Side-chain swaps in a minibinder against a peptidase M1 C-terminal domain

The target was the peptidase M1 leukotriene A4 hydrolase/aminopeptidase C-terminal domain-containing protein from Euteleostomi.

Target sequence: MQNYVTFHGCGKIVPDQLVLLLDLLLEEKTFCAKTLQCLKKTYTLQEQDAEVRHRWCELVIKHKYTPSYKDVETFLLQDQAMGVYLYGELMVNEDARQQELAHRCFAAVRDQMDVSCVKVVGEMLF

Starting binder sequence: MSEEEKERLREKILKIMEILKELYPEIRENEPEYLRKYGGSSESLTLSQFFSIMVKDPDIKKKLEERMAGVK

Predicted complex (target, then binder):
């Protein structure tokens, strides 16, 4: 498997290309669970930088992909300022499980958040 | 919670999400300046840095607070 290391970039996606790919995929109305599973495994989306992980979380929320709700939770617990928009998405997707996830994550991290973030998220949850 | 109360909350959330969406491209359009101030050696701003700017940068923070006041 030596050629894995010698890619000239054409066989290995860089973060900016992955962001562009995920932005395009977010425009799709539906995805099957198997496609989302394959996408996550192919690009190890949960291990990427925050720009990629945020978009992965948006796909997970949009398509109610319950196997990866843990990735959303991890993002909200680790990237508290950058999670503010995701709280809105969790609350408006008409899914009680997503709303419960938002409330649980906010309760866990609110004492560590900047006061401006707490105020914004609080307005979305209460 | 009544259906009217649920709809009012949903509308409030959508307004807040729109405010956040409007500030994101403002920061992105001036990315070289914000990279110089907050980005260290990064080639582009991370999402962590974008939202940190919303609470750390005096001009962006003021815009966020002003627009949030209009939601109430």
């Amino acid at each position: 498997m030596q050629n894995y290391v010698t890619f000239h970039g054409c066989g290995k996606i860089v973060p900016d290309q992955l962001v562009l790919l995920l932005d395009l995929l977010l425009e799709e109305k539906t995805f099957c669970a198997k496609t989302l599973q394959c996408l996550k495994k192919t690009y190890t989306l949960q291990e990427q930088d925050a720009e990629v992980r945020h978009r992965w979380c948006e796909l997970v929320i949009k398509h109610k992909y319950t196997p990866s709700y843990k990735d959303v939770e991890t993002f909200l617990l680790q990237d508290q300022a950058m999670g503010v928009y995701l709280y809105g998405e969790l609350m408006v997707n008409e899914d009680a499980r997503q709303q419960e996830l938002a409330h649980r994550c906010f309760a866990a991290v609110r004492d560590q958040m900047d006061v401006s973030c707490v105020k914004v998220v609080g307005e979305m949850l209460f | 919670m009544s259906e009217e109360e649920k709809e009012r909350l949903r509308e409030k959330i959508l307004k807040i999400m729109e405010i956040l969406k409007e500030l994101y491209p403002e920061i992105r359009e001036n990315e070289p300046e914000y990279l110089r101030k907050y980005g260290g050696s990064s080639e582009s701003l991370t999402l962590s840095q974008f939202f940190s700017i919303m609470v750390k940068d005096p001009d962006i923070k003021k815009k966020l607070e002003e627009r949030m006041a209009g939601v109430k």

All structures, and all gains, losses and ties in binding described here, were computed rather than measured.

The first mutant changed leucine 9 to phenylalanine and leucine 47 to phenylalanine. Leu9, in the binder's first helix, had only grazed the target's Glu123, Met124 and Phe126. Leu47, in the second helix, had lain against the target's Glu51, His54 and Met82, with a backbone hydrogen bond to Glu51. The double mutation boosted predicted affinity, and this mutant became the template, the best design so far and the base for further swaps. Phe9 rested on the target's Met124, Leu125 and Phe126, and Phe47 on Glu51, His54 and Arg55. Backbone hydrogen bonds from binder positions 47 and 12, to Glu51 and Phe126 respectively, were lost. The larger ring at position 9 plausibly reached a nonpolar patch that leucine could not, although neither swap was tested alone.

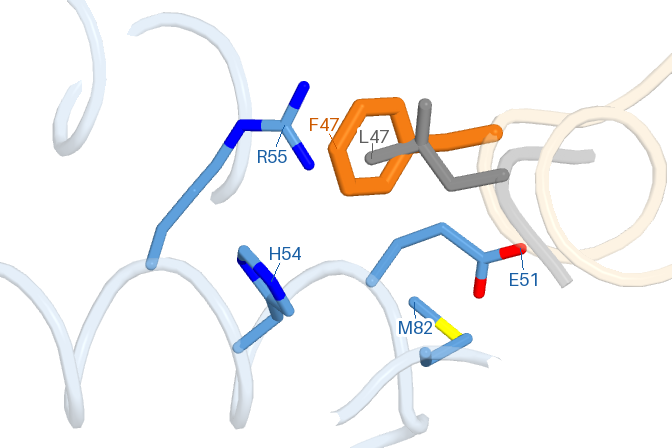
Leucine 47 (old side chain, gray) to phenylalanine (new, orange) near the target's Glu51, His54, Arg55 and Met82 (blue), with the old binder overlaid on the new pose. In every panel, a dashed line is a polar contact in that particular model; the description keeps to bonds found in a majority of the models.

The next mutant changed serine 48 to isoleucine and leucine 64 to phenylalanine. Ser48 had hydrogen-bonded to the target's Glu51 and touched Met82, while Leu64, in the third helix, had rested on the target's Val120. Introducing these swaps sharply lowered predicted affinity, and no reliable bound arrangement emerged. Isoleucine lacks serine's hydroxyl, and both replacements add bulk, so a lost hydrogen bond or crowding may have been responsible.

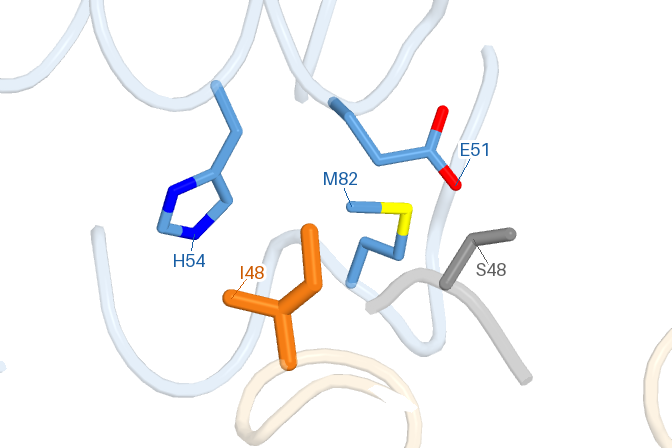
Serine 48 to isoleucine, overlaid on the template's pose near the target's Glu51, His54 and Met82.

Methionine 17 to tyrosine was tested alone. Met17, in the first helix, had lain across the target's Tyr85, Gly88, Glu89 and Val92. In the model, tyrosine rendered the binder far less sticky toward the target, and its placement became uncertain. The small Gly88 probably leaves a shallow hollow that suits a flexible, nonpolar chain better than a rigid ring with a polar tip.

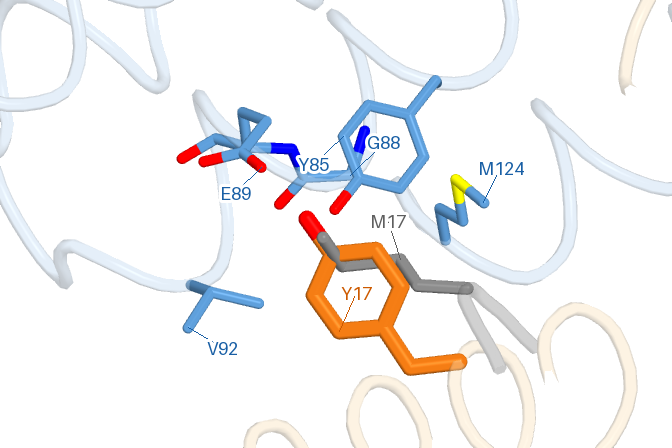
Methionine 17 to tyrosine beside the target's Tyr85, Gly88, Glu89, Val92 and Met124.

Phenylalanine 47 to asparagine was paired with lysine 61 to histidine. Phe47 had contacted the target's Glu51, His54 and Arg55, and Lys61, in the third helix, had formed a salt bridge with the target's Asp114. The predicted effect on binding was roughly neutral, and the template was retained. Asn47 only brushed Glu51 and Arg55, while His61 settled against the target's Ser116. Either the ring and the salt bridge were both dispensable, or a gain at one position offset a loss at the other.

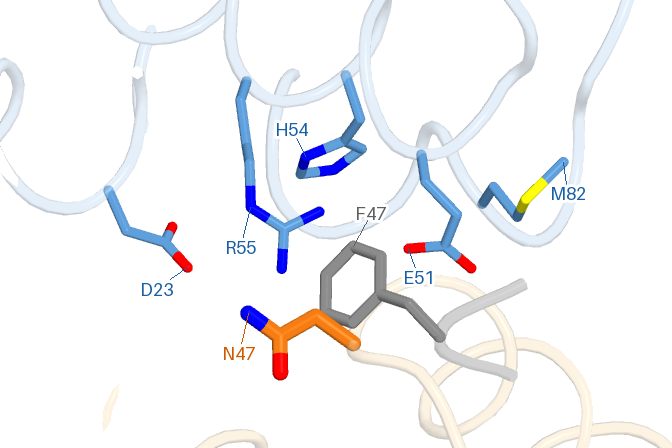
Phenylalanine 47 to asparagine near the target's Glu51, His54, Arg55 and Met82.

Another mutant combined lysine 12 to isoleucine with serine 48 to aspartate. Lys12, in the first helix, had lain against the target's Glu123 in a salt bridge, and Ser48 had engaged Glu51 and Met82. The calculation suggested that these swaps left affinity much lower, with no dependable binding pose. Isoleucine cannot pair with a carboxylate, and aspartate would bring a negative charge close to the target's Glu51. Either could explain the loss.

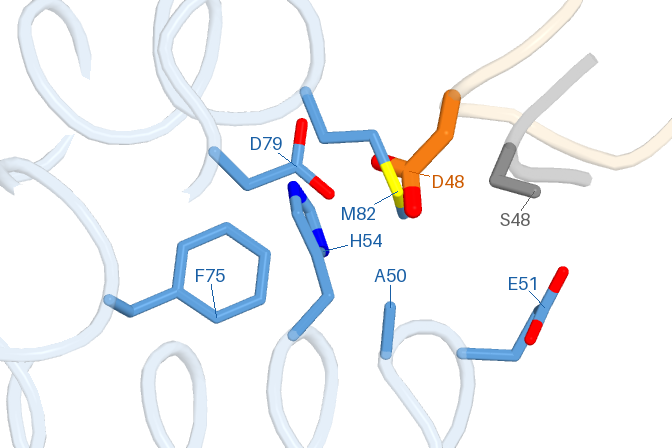
Serine 48 to aspartate, overlaid on the template's pose near the target's Glu51, His54, Asp79 and Met82.

Lysine 12 to asparagine was then tested with phenylalanine 47 to tyrosine, replacing the partner of the target's Glu123 and the ring that lay on Glu51, His54 and Arg55. The double mutation compromised predicted affinity and was not kept. Asn12 held no lasting contact, whereas Tyr47 lay against the target's Glu51, His54 and Met82. The binder's third helix also lost the Lys61 salt bridge to Asp114 and the Leu64 contact with Val120. Removing the charge at position 12 may have loosened this side of the interface, though tyrosine could have contributed.

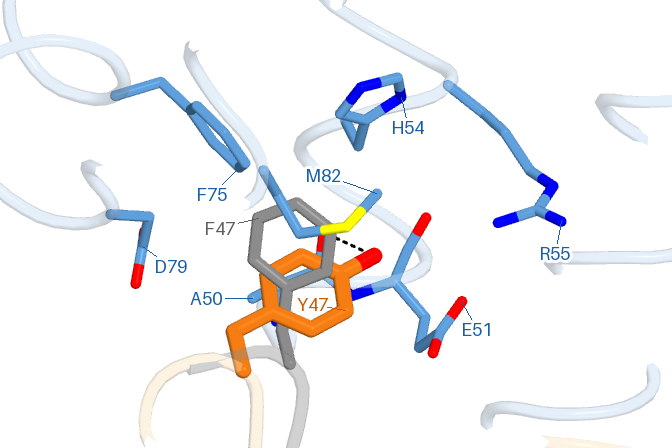
Phenylalanine 47 to tyrosine near the target's Glu51, His54, Arg55 and Met82, with the old binder overlaid on the new pose.

Methionine 17 to lysine altered the side chain that spanned the target's Tyr85, Gly88, Glu89 and Val92. Introducing lysine greatly lowered predicted affinity, and the binder could not be placed with confidence. Lysine is flexible like methionine, but burying its charge would be costly, even with Glu89 nearby. Together with the tyrosine result, this suggested that the site needs both a close fit and nonpolar character.

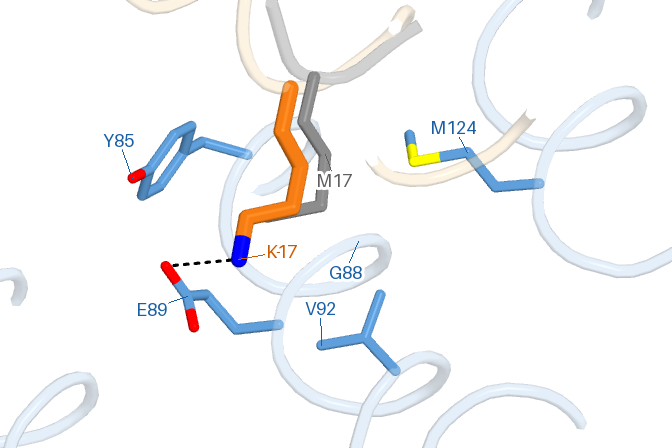
Methionine 17 to lysine beside the target's Tyr85, Gly88, Glu89, Val92 and Met124.

The following mutant changed lysine 62 to glutamate, in the third helix, and lysine 72 to arginine, at the binder's C-terminus. Neither lysine had steadily touched the target. The pair rendered the modelled binder much less sticky, and no convincing complex was obtained. The contacts did not explain this, although the charge reversal was chemically the larger change.

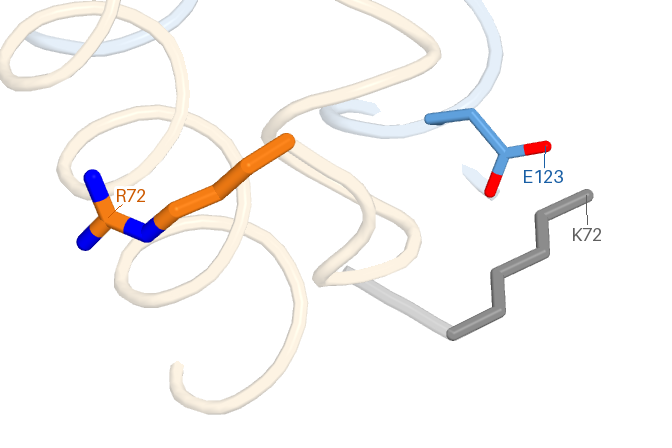
Lysine 72 to arginine, overlaid on the template's pose near the target's Glu123.

Leucine 45 to methionine, in the loop before the second helix, was combined with lysine 72 to arginine. Neither original residue had a persistent target contact. The predicted effect on binding was favorable, and this mutant became the template. Met45 remained out of steady contact, but Arg72 formed a salt bridge with the target's Glu123. The binder's second helix also resettled. Phe47 left His54 and Arg55 for the target's Tyr85, Phe51 reached Val84, and Ser48 gained contact with His54 while losing its backbone hydrogen bond to Glu51. The salt bridge, the repacking or both may have helped. Since Arg72 was tolerated here, Glu62 was the likelier cause of the preceding loss.

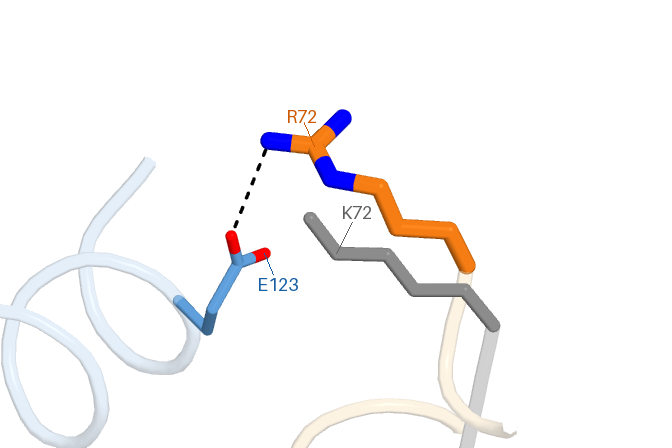
Lysine 72 to arginine beside the target's Glu123.

Glutamate 65 to arginine changed a third-helix residue that had lightly touched the target's Ser116 and Lys119. Arginine appeared to leave predicted affinity far lower, without a trustworthy pose. A positive charge facing Lys119 would probably turn a mild attraction into repulsion.

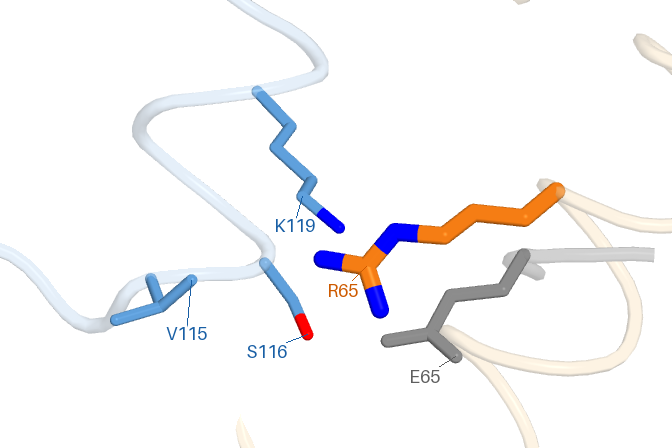
Glutamate 65 to arginine, overlaid on the template's pose near the target's Val115, Ser116 and Lys119.

Glutamate 7 to lysine and tyrosine 24 to tryptophan were made together in the first helix, where neither residue had been in stable contact with the target. The double mutation severely compromised predicted affinity and left the binding mode unresolved. No lost contact accounted for this, and an effect on the binder's own fold remained only a possibility.

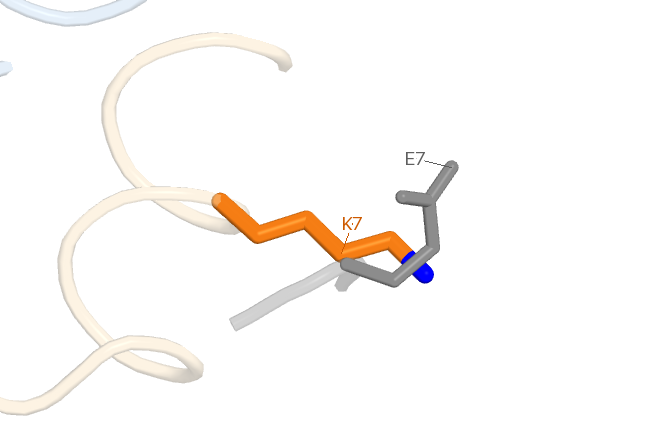
Glutamate 7 to lysine, overlaid on the template's pose, with no target residue close enough to be drawn.

Lysine 12 to leucine was paired with lysine 61 to methionine. These lysines had formed salt bridges with the target's Glu123 and Asp114, respectively. Introducing the two nonpolar residues steeply lowered predicted affinity, and no well-defined complex resulted. Lys61 had already been replaced without net loss, whereas every mutant lacking Lys12 had fared worse. Position 12 was therefore the stronger suspect, although it was never changed alone.

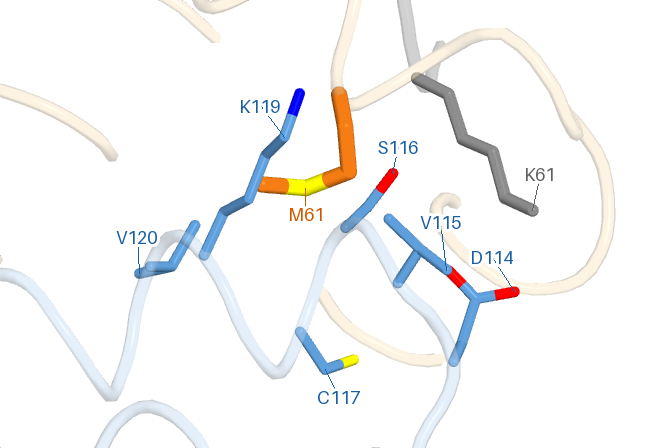
Lysine 61 to methionine, overlaid on the template's pose near the target's Asp114, Ser116, Lys119 and Val120.

A further mutant changed serine 52 to glutamate and glutamate 66 to lysine. Ser52, in the second helix, had skimmed the target's Ala81 and Met82, and Glu66, in the third, had no steady partner on the target. The swaps rendered the binder less sticky in the model and were discarded. Neither new residue engaged the target. The binder's Phe47 lost Tyr85, and Ser48 lost both its hydrogen bond to Glu51 and its contact with His54. A larger, charged residue at position 52 may have displaced the second helix, but Lys66 could not be excluded.

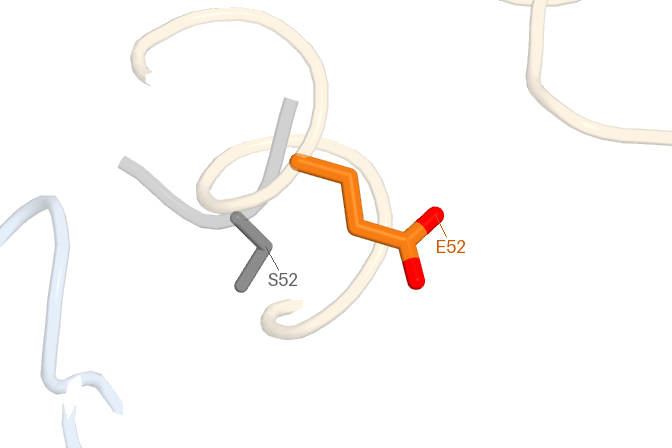
Serine 52 to glutamate, with the old binder overlaid on the new pose and no target residue close enough to be drawn.

Proline 32 to glutamate affected a first-helix position with no regular target contact. The predicted effect on binding was strongly detrimental. Glu32 also stayed clear of the target. The binder's Arg10 gained a salt bridge with Glu94, but Ser48 lost its hydrogen bond to Glu51 and Val55 lost contact with Ala81. Proline restricts the backbone and may have helped position the second helix from a distance.

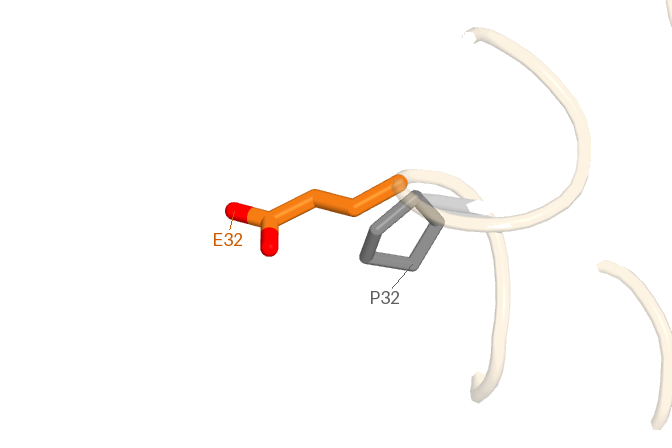
Proline 32 to glutamate, with the old binder overlaid on the new pose and no target residue close enough to be drawn.

Glutamine 49 to leucine changed a second-helix residue that had rested on the target's Glu51. By the computed estimate, leucine left affinity much lower, and the binder found no secure position. A polar amide is probably a better neighbor for that carboxylate than a branched hydrocarbon.

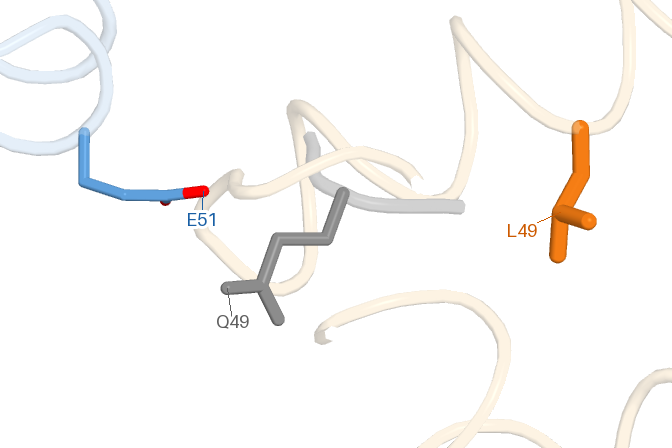
Glutamine 49 to leucine, overlaid on the template's pose near the target's Glu51.

Lysine 61 to glutamine was tested alone, at the residue that had formed a salt bridge with the target's Asp114. The mutation greatly boosted predicted affinity and was carried forward. Gln61 lay against the target's Ser116, and the binder's Ser48 regained contact with Met82. An exposed salt bridge often contributes little, and a neutral polar side chain may fit better beside Ser116. This reading was compatible with the tolerated histidine and the loss with methionine, although both came with a second swap.

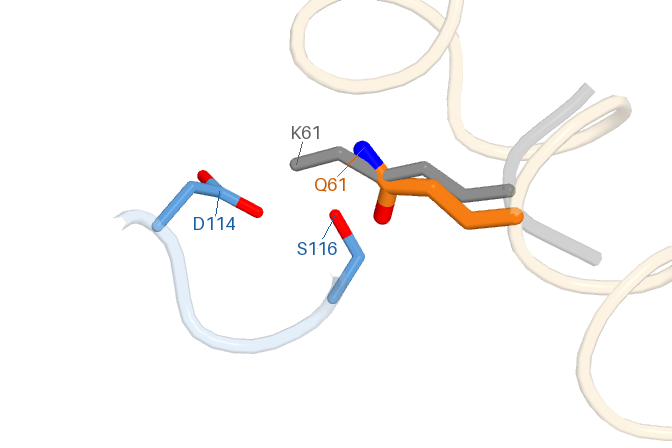
Lysine 61 to glutamine beside the target's Asp114 and Ser116.

This mutant was the best design overall, with a confidently modelled interface and predicted binding far better than that of the starting binder. It carried Phe9, Met45, Phe47, Gln61 and Arg72.

Final binder sequence: MSEEEKERFREKILKIMEILKELYPEIRENEPEYLRKYGGSSESMTFSQFFSIMVKDPDIQKKLEERMAGVR

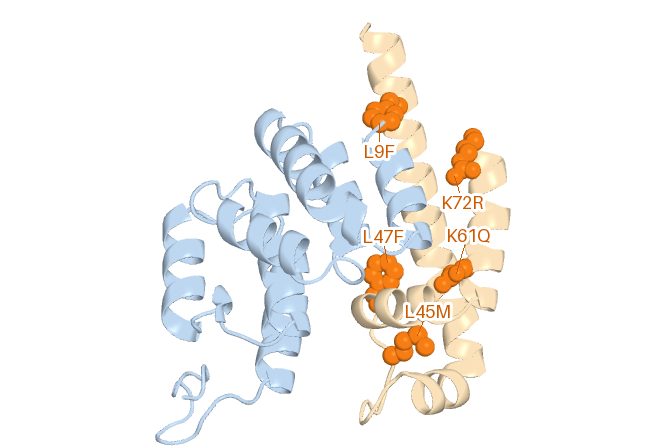
The final complex, with the target in pale blue, the binder in pale orange and the side chains that differ from the start as orange spheres.

Taken together, the predictions favored a nonpolar center bordered by matched polar groups. The binder's first helix supplied Phe9 against the target's Met124, Leu125 and Phe126, Ile13 against Met91, Val92 and Met124, and a slender, uncharged Met17 over Gly88. The second helix laid Phe47 and Phe51 on the target's Tyr85, although the ring at position 47 was not shown to be essential. Around this center, the models favored positive residues at binder positions 12 and 72 for the target's Glu123, and glutamate at 65, which formed a salt bridge with Lys119 in the final complex. They also favored a small serine at 48 and neutral glutamines at 49 and 61, near the target's Glu51 and Ser116, respectively. They argued against tyrosine or lysine at 17, leucine at 49, arginine at 65 and, less certainly, against replacing Lys12 or Ser48. Positions away from the target were not freely changeable either, with the proline at 32 clearly preferred over glutamate.